The target was prolyl 4-hydroxylase alpha subunit Fe(2+) 2OG dioxygenase domain-containing protein.

Target sequence: MKVINNVIPKKYQDQIEKMMLSLEFDWHFLDDITYALNGENDDPKRVEFPDAKGSPGFAHMFYHKPDGVDIMSKNYLFILPLLLSFVEEDNFELLRIKGGLLLPTGIGYNQPHIDADVPHKVGLYYVNESDGDTVFFNKNNQVEKRVQPKKGSVVIFDGSTYHASSCPLYHNKRVVINFNYV

Starting nanobody, numbered sequentially along the chain: EVQLVESGGGLVQPGGSLRLSCAASGFTSSKYIMAWFRQAPGKEREGVSGIYSNFDVKYYADSVKGRFTISSDNAKNTVYLQMNSLRPEDTAVYYCARLDIDAISTVEEGLFGYWGKGTLVTVSS

All structures and effects on binding described here were predicted by computer, and none was measured.

The first step was Leu111Val in the binder's CDR3, where the leucine lay against the target's Tyr12, Phe78 and Pro81. The variant was predicted to bind more weakly than the starting design, which remained the parent sequence. Valine kept only the contact with Tyr12, probably because it was too short to span these helical residues.

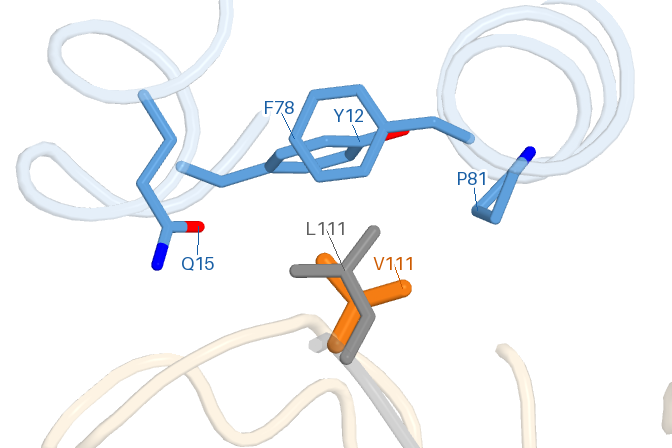
Leu111Val, with the old side chain in gray, the new one in orange, and target residues Tyr12, Gln15, Phe78 and Pro81 in blue. Only one of the repeated predictions is pictured each time, with dashes for its possible hydrogen bonds; the discussion ignores those that don't recur across predictions.

Thr106Arg changed a CDR3 residue that rested on the target's Lys11. The modelled interaction got weaker, and the edit was dropped. Arginine found no lasting partner, and the binder's Ile101 lost touch with target Ser85. A long, positively charged side chain near a lysine may have been repelled, shifting the loop.

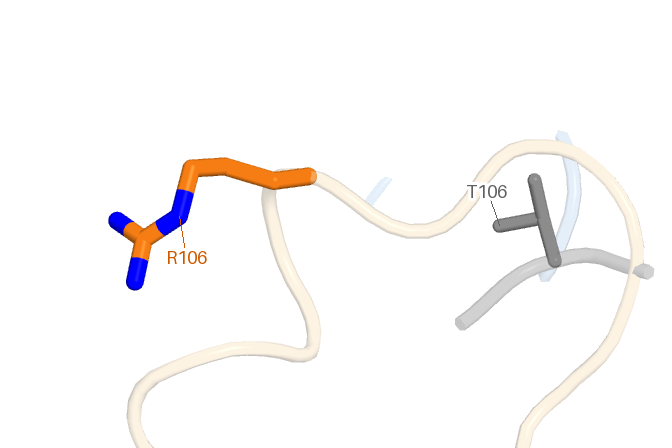
Thr106Arg, with the old binder laid onto the new pose and no target residue near enough to draw.

In CDR1, Lys31Gln replaced a lysine that hydrogen-bonded to the target backbone at Leu84 and Val87. Predicted affinity was far lower, so the lysine stayed. The variant could not be placed reliably on the target, leaving its contacts unknown. Backbone carbonyls near the end of a helix often favor a positive charge, which neutral glutamine could not have supplied.

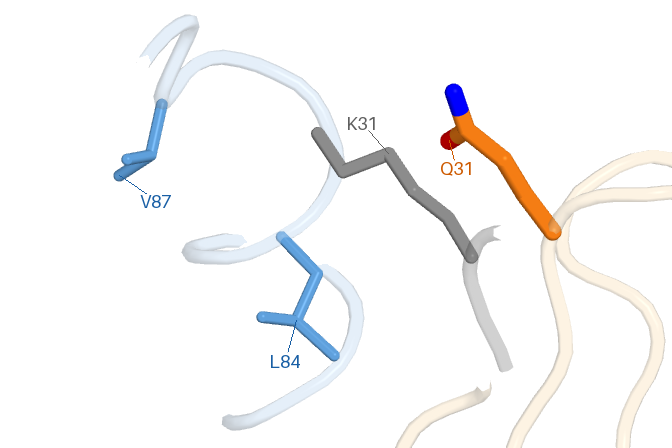
Lys31Gln beside the target's Leu84 and Val87.

The next step combined Tyr52Asn, Phe55Met and Tyr59Ile in CDR2 with Leu111Ile in CDR3. Tyr52 had touched the target's Leu80 and Leu84; Phe55 its Asp90, Asn91 and Phe92; Tyr59 its Met72, Tyr76 and Leu77; and Leu111 its Tyr12, Phe78 and Pro81. Together the edits were predicted to be very harmful, and none was kept. No trustworthy complex emerged. Removing several aromatic rings plausibly cost much of the packing surface, but no single edit could be blamed.

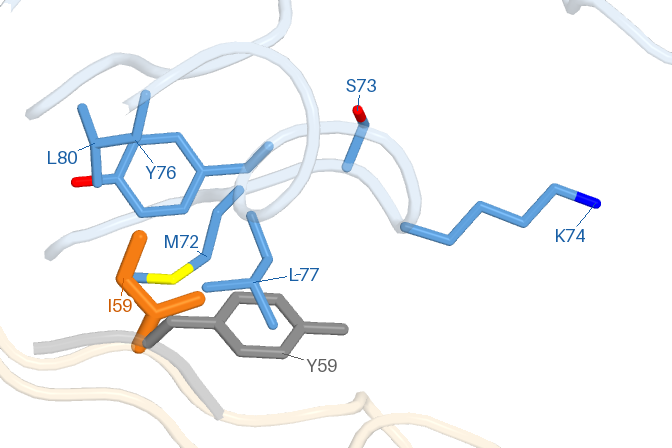
Tyr59Ile, with the variant laid onto the earlier pose, near target residues including Met72, Tyr76, Leu77 and Leu80.

Tyr59Trp, made alone, enlarged the binder ring that sat against the target's Met72, Tyr76 and Leu77. It was expected to hurt binding badly and was discarded. The binding geometry was too uncertain to read contacts from. Aromatic character alone was apparently insufficient, and the bulkier indole may not have fitted the space.

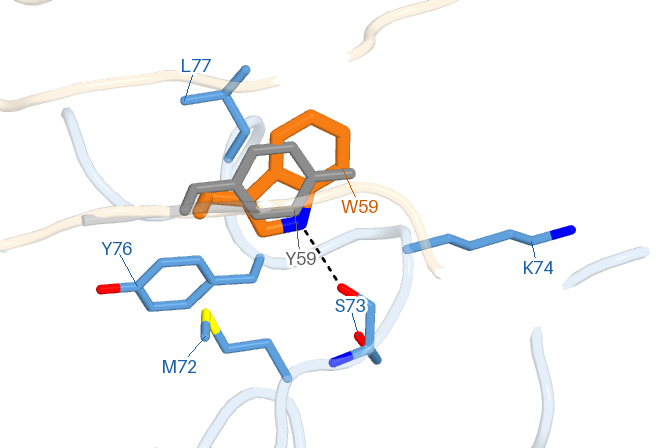
Tyr59Trp with the target's Met72, Ser73, Lys74, Tyr76 and Leu77.

Ile33Asn, Asn54Tyr, Tyr59Phe and Ile101Phe came together. Ile33 in CDR1 and Ile101 in CDR3 both covered target Pro81 and Leu84, with Ile101 also reaching Ser85. In CDR2, Asn54 only grazed target Asp90, while Tyr59 lay on Met72, Tyr76 and Leu77. The modelled interaction became much weaker, and the parent sequence stood. The variant had no dependable placement. A polar group on a hydrophobic patch, crowding by new rings or loss of the tyrosine hydroxyl could each have contributed.

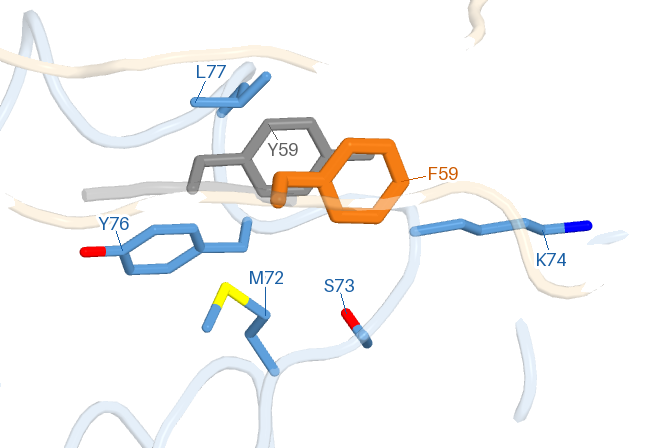
Tyr59Phe next to target Met72, Ser73, Lys74, Tyr76 and Leu77.

Val57Thr altered a CDR2 residue that just brushed the target's Tyr76. This variant was predicted to bind more tightly and became the parent sequence. Threonine settled against target Leu80, while the binder's Phe55 came away from target Phe92 and its Ile101 from target Ser85. Since threonine and valine are similar in size, a small repositioning may have been responsible, though the contacts did not clearly explain the gain.

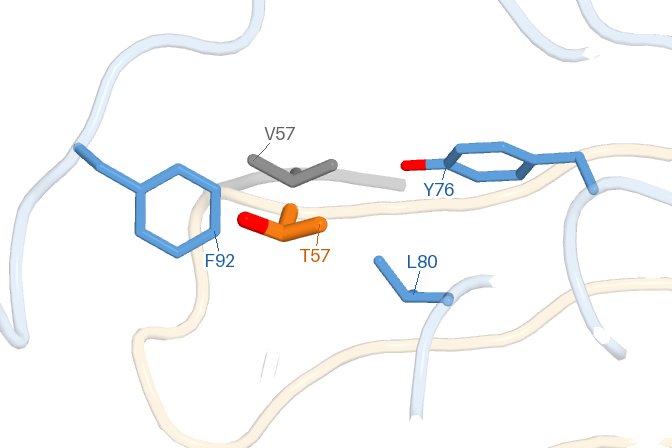
Val57Thr with target residues Tyr76, Leu80 and Phe92.

Phe55Gly removed a CDR2 side chain that by then had no consistent contact with the target. Predicted affinity was higher, and the edit was carried forward. Glycine made no steady contact either, so direct interactions offered no explanation. Shedding an idle ring, or letting the loop turn more easily, may have benefited neighboring residues.

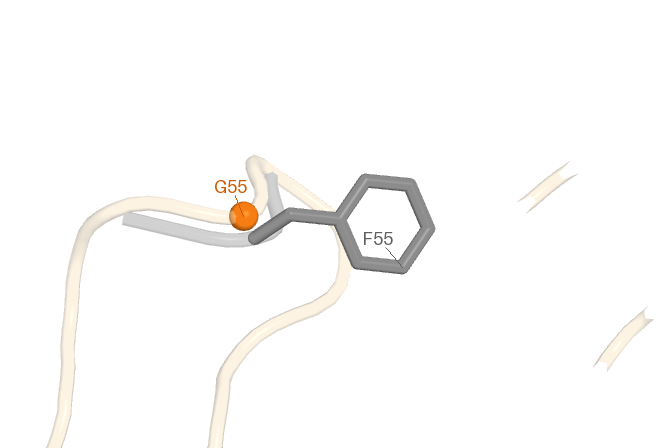
Phe55Gly, with no target residue close enough to be shown.

Tyr59Arg put a charged side chain where the binder's tyrosine still met target Met72, Tyr76 and Leu77. The variant was predicted to bind far more weakly and was set aside. Its position on the target could not be resolved. Taken with the tryptophan result, this suggested that the largely nonpolar patch preferred a ring of about tyrosine's size.

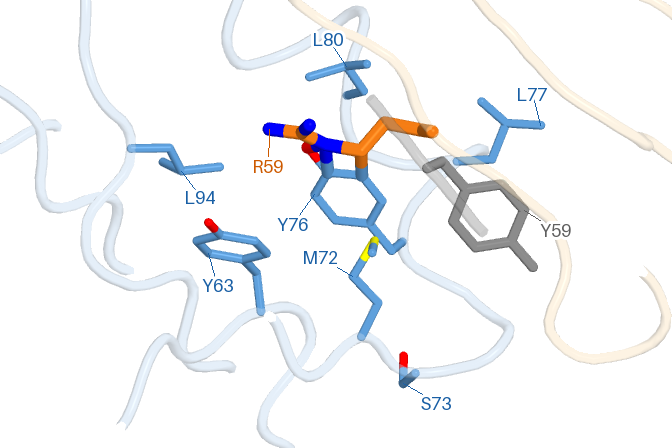
Tyr59Arg among target residues including Met72, Tyr76, Leu77 and Leu80.

In CDR3, Ile104Leu reshaped a side chain that leaned on the target's Tyr12. The edit was predicted to be harmless but no real help, so isoleucine was retained. Leucine touched target Pro9 as well as Tyr12. The site seemed to accept either branching pattern, and an added contact did not by itself mean higher predicted affinity.

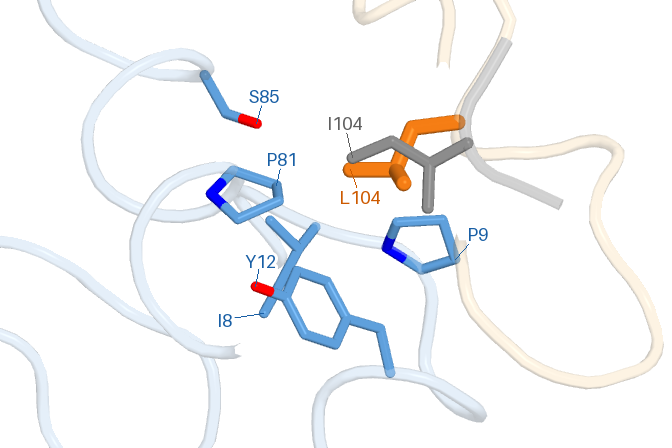
Ile104Leu with the target's Ile8, Pro9, Tyr12, Pro81 and Ser85.

Phe112Leu exchanged the CDR3 ring that pressed against target Leu77 for an aliphatic group. Predicted affinity fell sharply, and the parent sequence was unchanged. No reliable binding mode was found. Leucine may have lacked the reach to cover Leu77, or the ring may also have braced the binder's own loop.

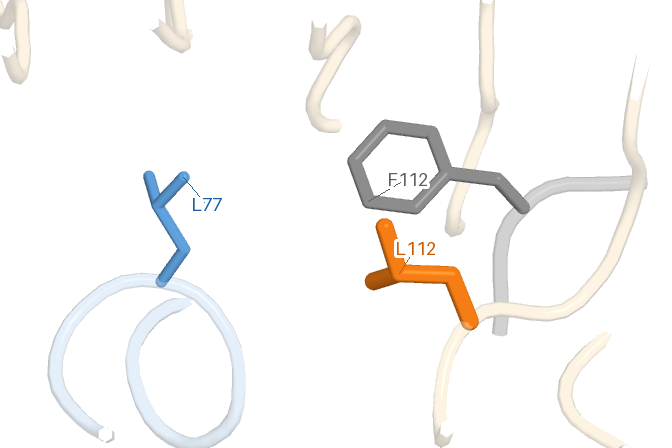
Phe112Leu beside target Leu77.

Tyr52Phe removed the hydroxyl from a CDR2 tyrosine that now contacted the target's Leu84, Asp90 and Phe92 and hydrogen-bonded to Asp90. The modelled interaction got far weaker, and tyrosine was kept. Phenylalanine held on to Leu84 alone. Meanwhile, the binder's Lys31 moved against target Leu84 and regained its hydrogen bonds to the backbone of Leu84 and Val87, without making up the loss. The hydroxyl therefore appeared to anchor CDR2 to the target loop carrying Asp90.

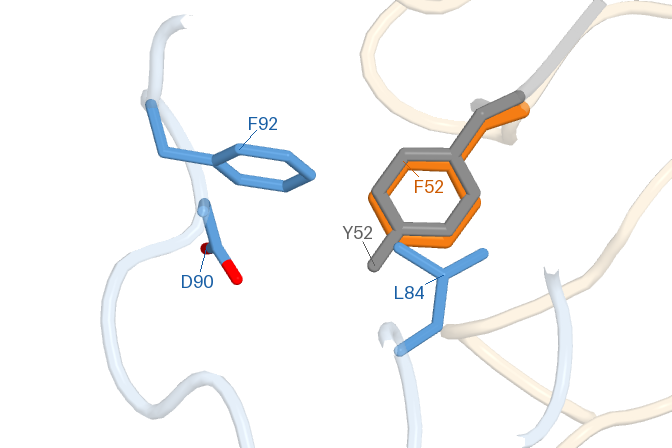
Tyr52Phe with target Leu84, Asp90 and Phe92.

Another step joined Lys31Arg, Asp56Ser, Thr57Leu and Leu99Ile. In the parent sequence, Lys31 formed a salt bridge with target Asp90, Asp56 in CDR2 had no regular partner, Thr57 lay against target Leu80 and Phe92, and Leu99 in CDR3 touched target Pro81. The set was predicted to be helpful and was adopted whole.

Arg31 kept the salt bridge and added a hydrogen bond to the backbone of target Leu84. Leu57 spread across the target's Leu80, Leu84, Phe92 and Leu94, while the binder's Tyr52 lost contact with Phe92. Ser56 still had no partner, and Ile99 stayed on Pro81. Fuller hydrophobic packing at position 57 and arginine's ability to engage several acceptors were plausible causes, but neither edit was tested alone.

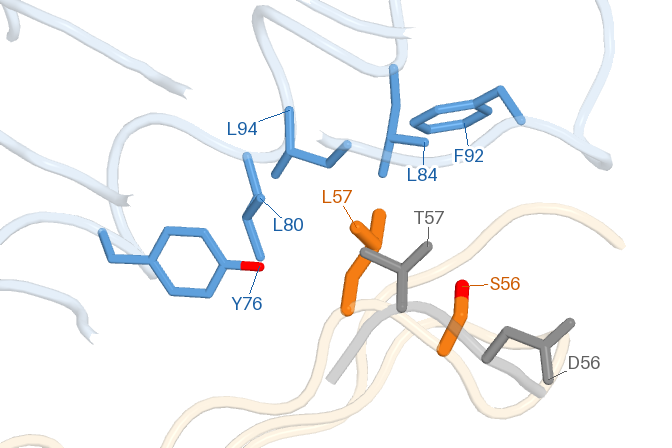
Thr57Leu and Asp56Ser with the target's Tyr76, Leu80, Leu84, Phe92 and Leu94.

Glu109Asp shortened an acidic CDR3 residue that made no persistent contact with the target. Predicted affinity was essentially unchanged, and the edit was not kept. Aspartate likewise stayed unengaged, as might be expected of a conservative change outside the contact surface.

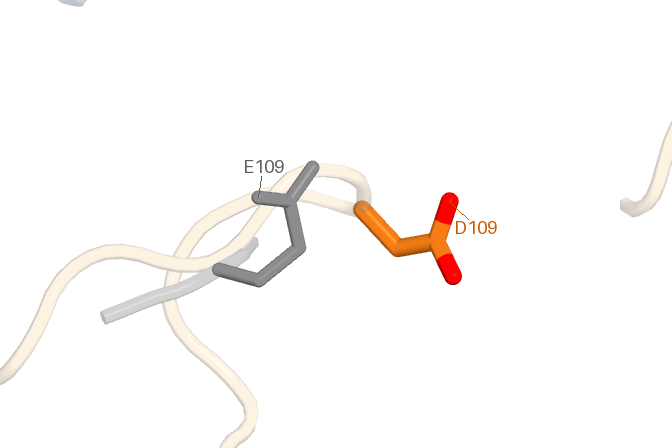
Glu109Asp, with the old binder superimposed on the new pose and no target residue within drawing range.

Arg31Pro replaced the CDR1 arginine that paired with target Asp90 and bonded to the backbone of Leu84. The edit was expected to hurt binding, and arginine stayed. Proline made no stable contact; in addition, the binder's Tyr52 lost its hydrogen bond and packing with Asp90, and its Leu57 parted from Leu84. Proline has neither a charge nor a hydrogen-bond donor, and losing both probably loosened this side of the interface.

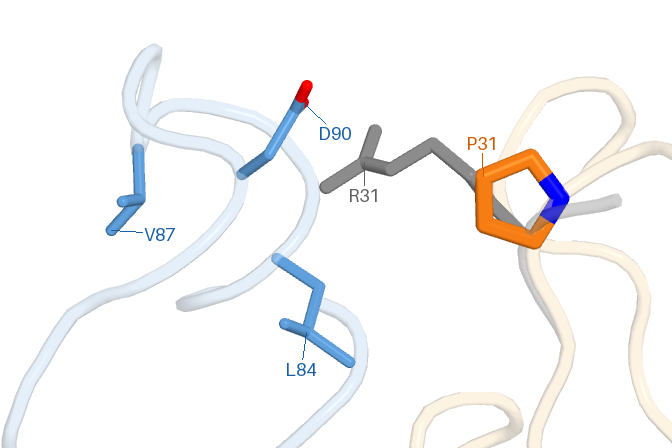
Arg31Pro near the target's Leu84, Val87 and Asp90.

The best design overall carried Lys31Arg, Phe55Gly, Asp56Ser, Val57Leu and Leu99Ile. It was predicted to bind far more tightly than the starting nanobody, and its interface was modelled with confidence.

Final sequence: EVQLVESGGGLVQPGGSLRLSCAASGFTSSRYIMAWFRQAPGKEREGVSGIYSNGSLKYYADSVKGRFTISSDNAKNTVYLQMNSLRPEDTAVYYCARIDIDAISTVEEGLFGYWGKGTLVTVSS

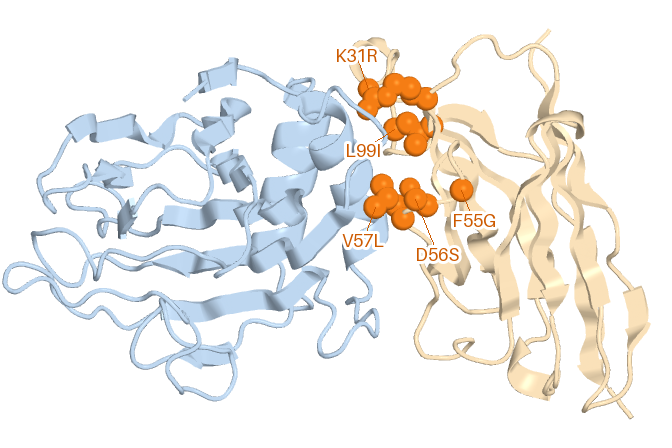
The whole final complex, with the target in pale blue, the binder in pale orange and the side chains that differ from the start as orange spheres.

The predictions favored a binder that covered the target's hydrophobic helical surface from Tyr76 to Leu84 and fastened its edges with polar contacts. At the Asp90 edge, they favored a long, positively charged residue at binder position 31 and a tyrosine, with its hydroxyl, at 52. The binder's Asn54 also bonded to the Asp90 backbone, and at the other edge its Glu108 paired with target Lys11, although neither role was tested in isolation. Across the hydrophobic surface, the preferred binder residues were Tyr59, Leu111 and Phe112, accompanied in the best design by leucine at 57 and isoleucines at 33, 99 and 101. Glycine was favored over phenylalanine at 55, while 104 and 109 tolerated conservative edits. The changes to avoid, by these predictions, were removing the charge at 31 or the hydroxyl at 52, putting tryptophan or arginine at 59, shrinking 111 or 112, and placing arginine at 106 near the target's Lys11.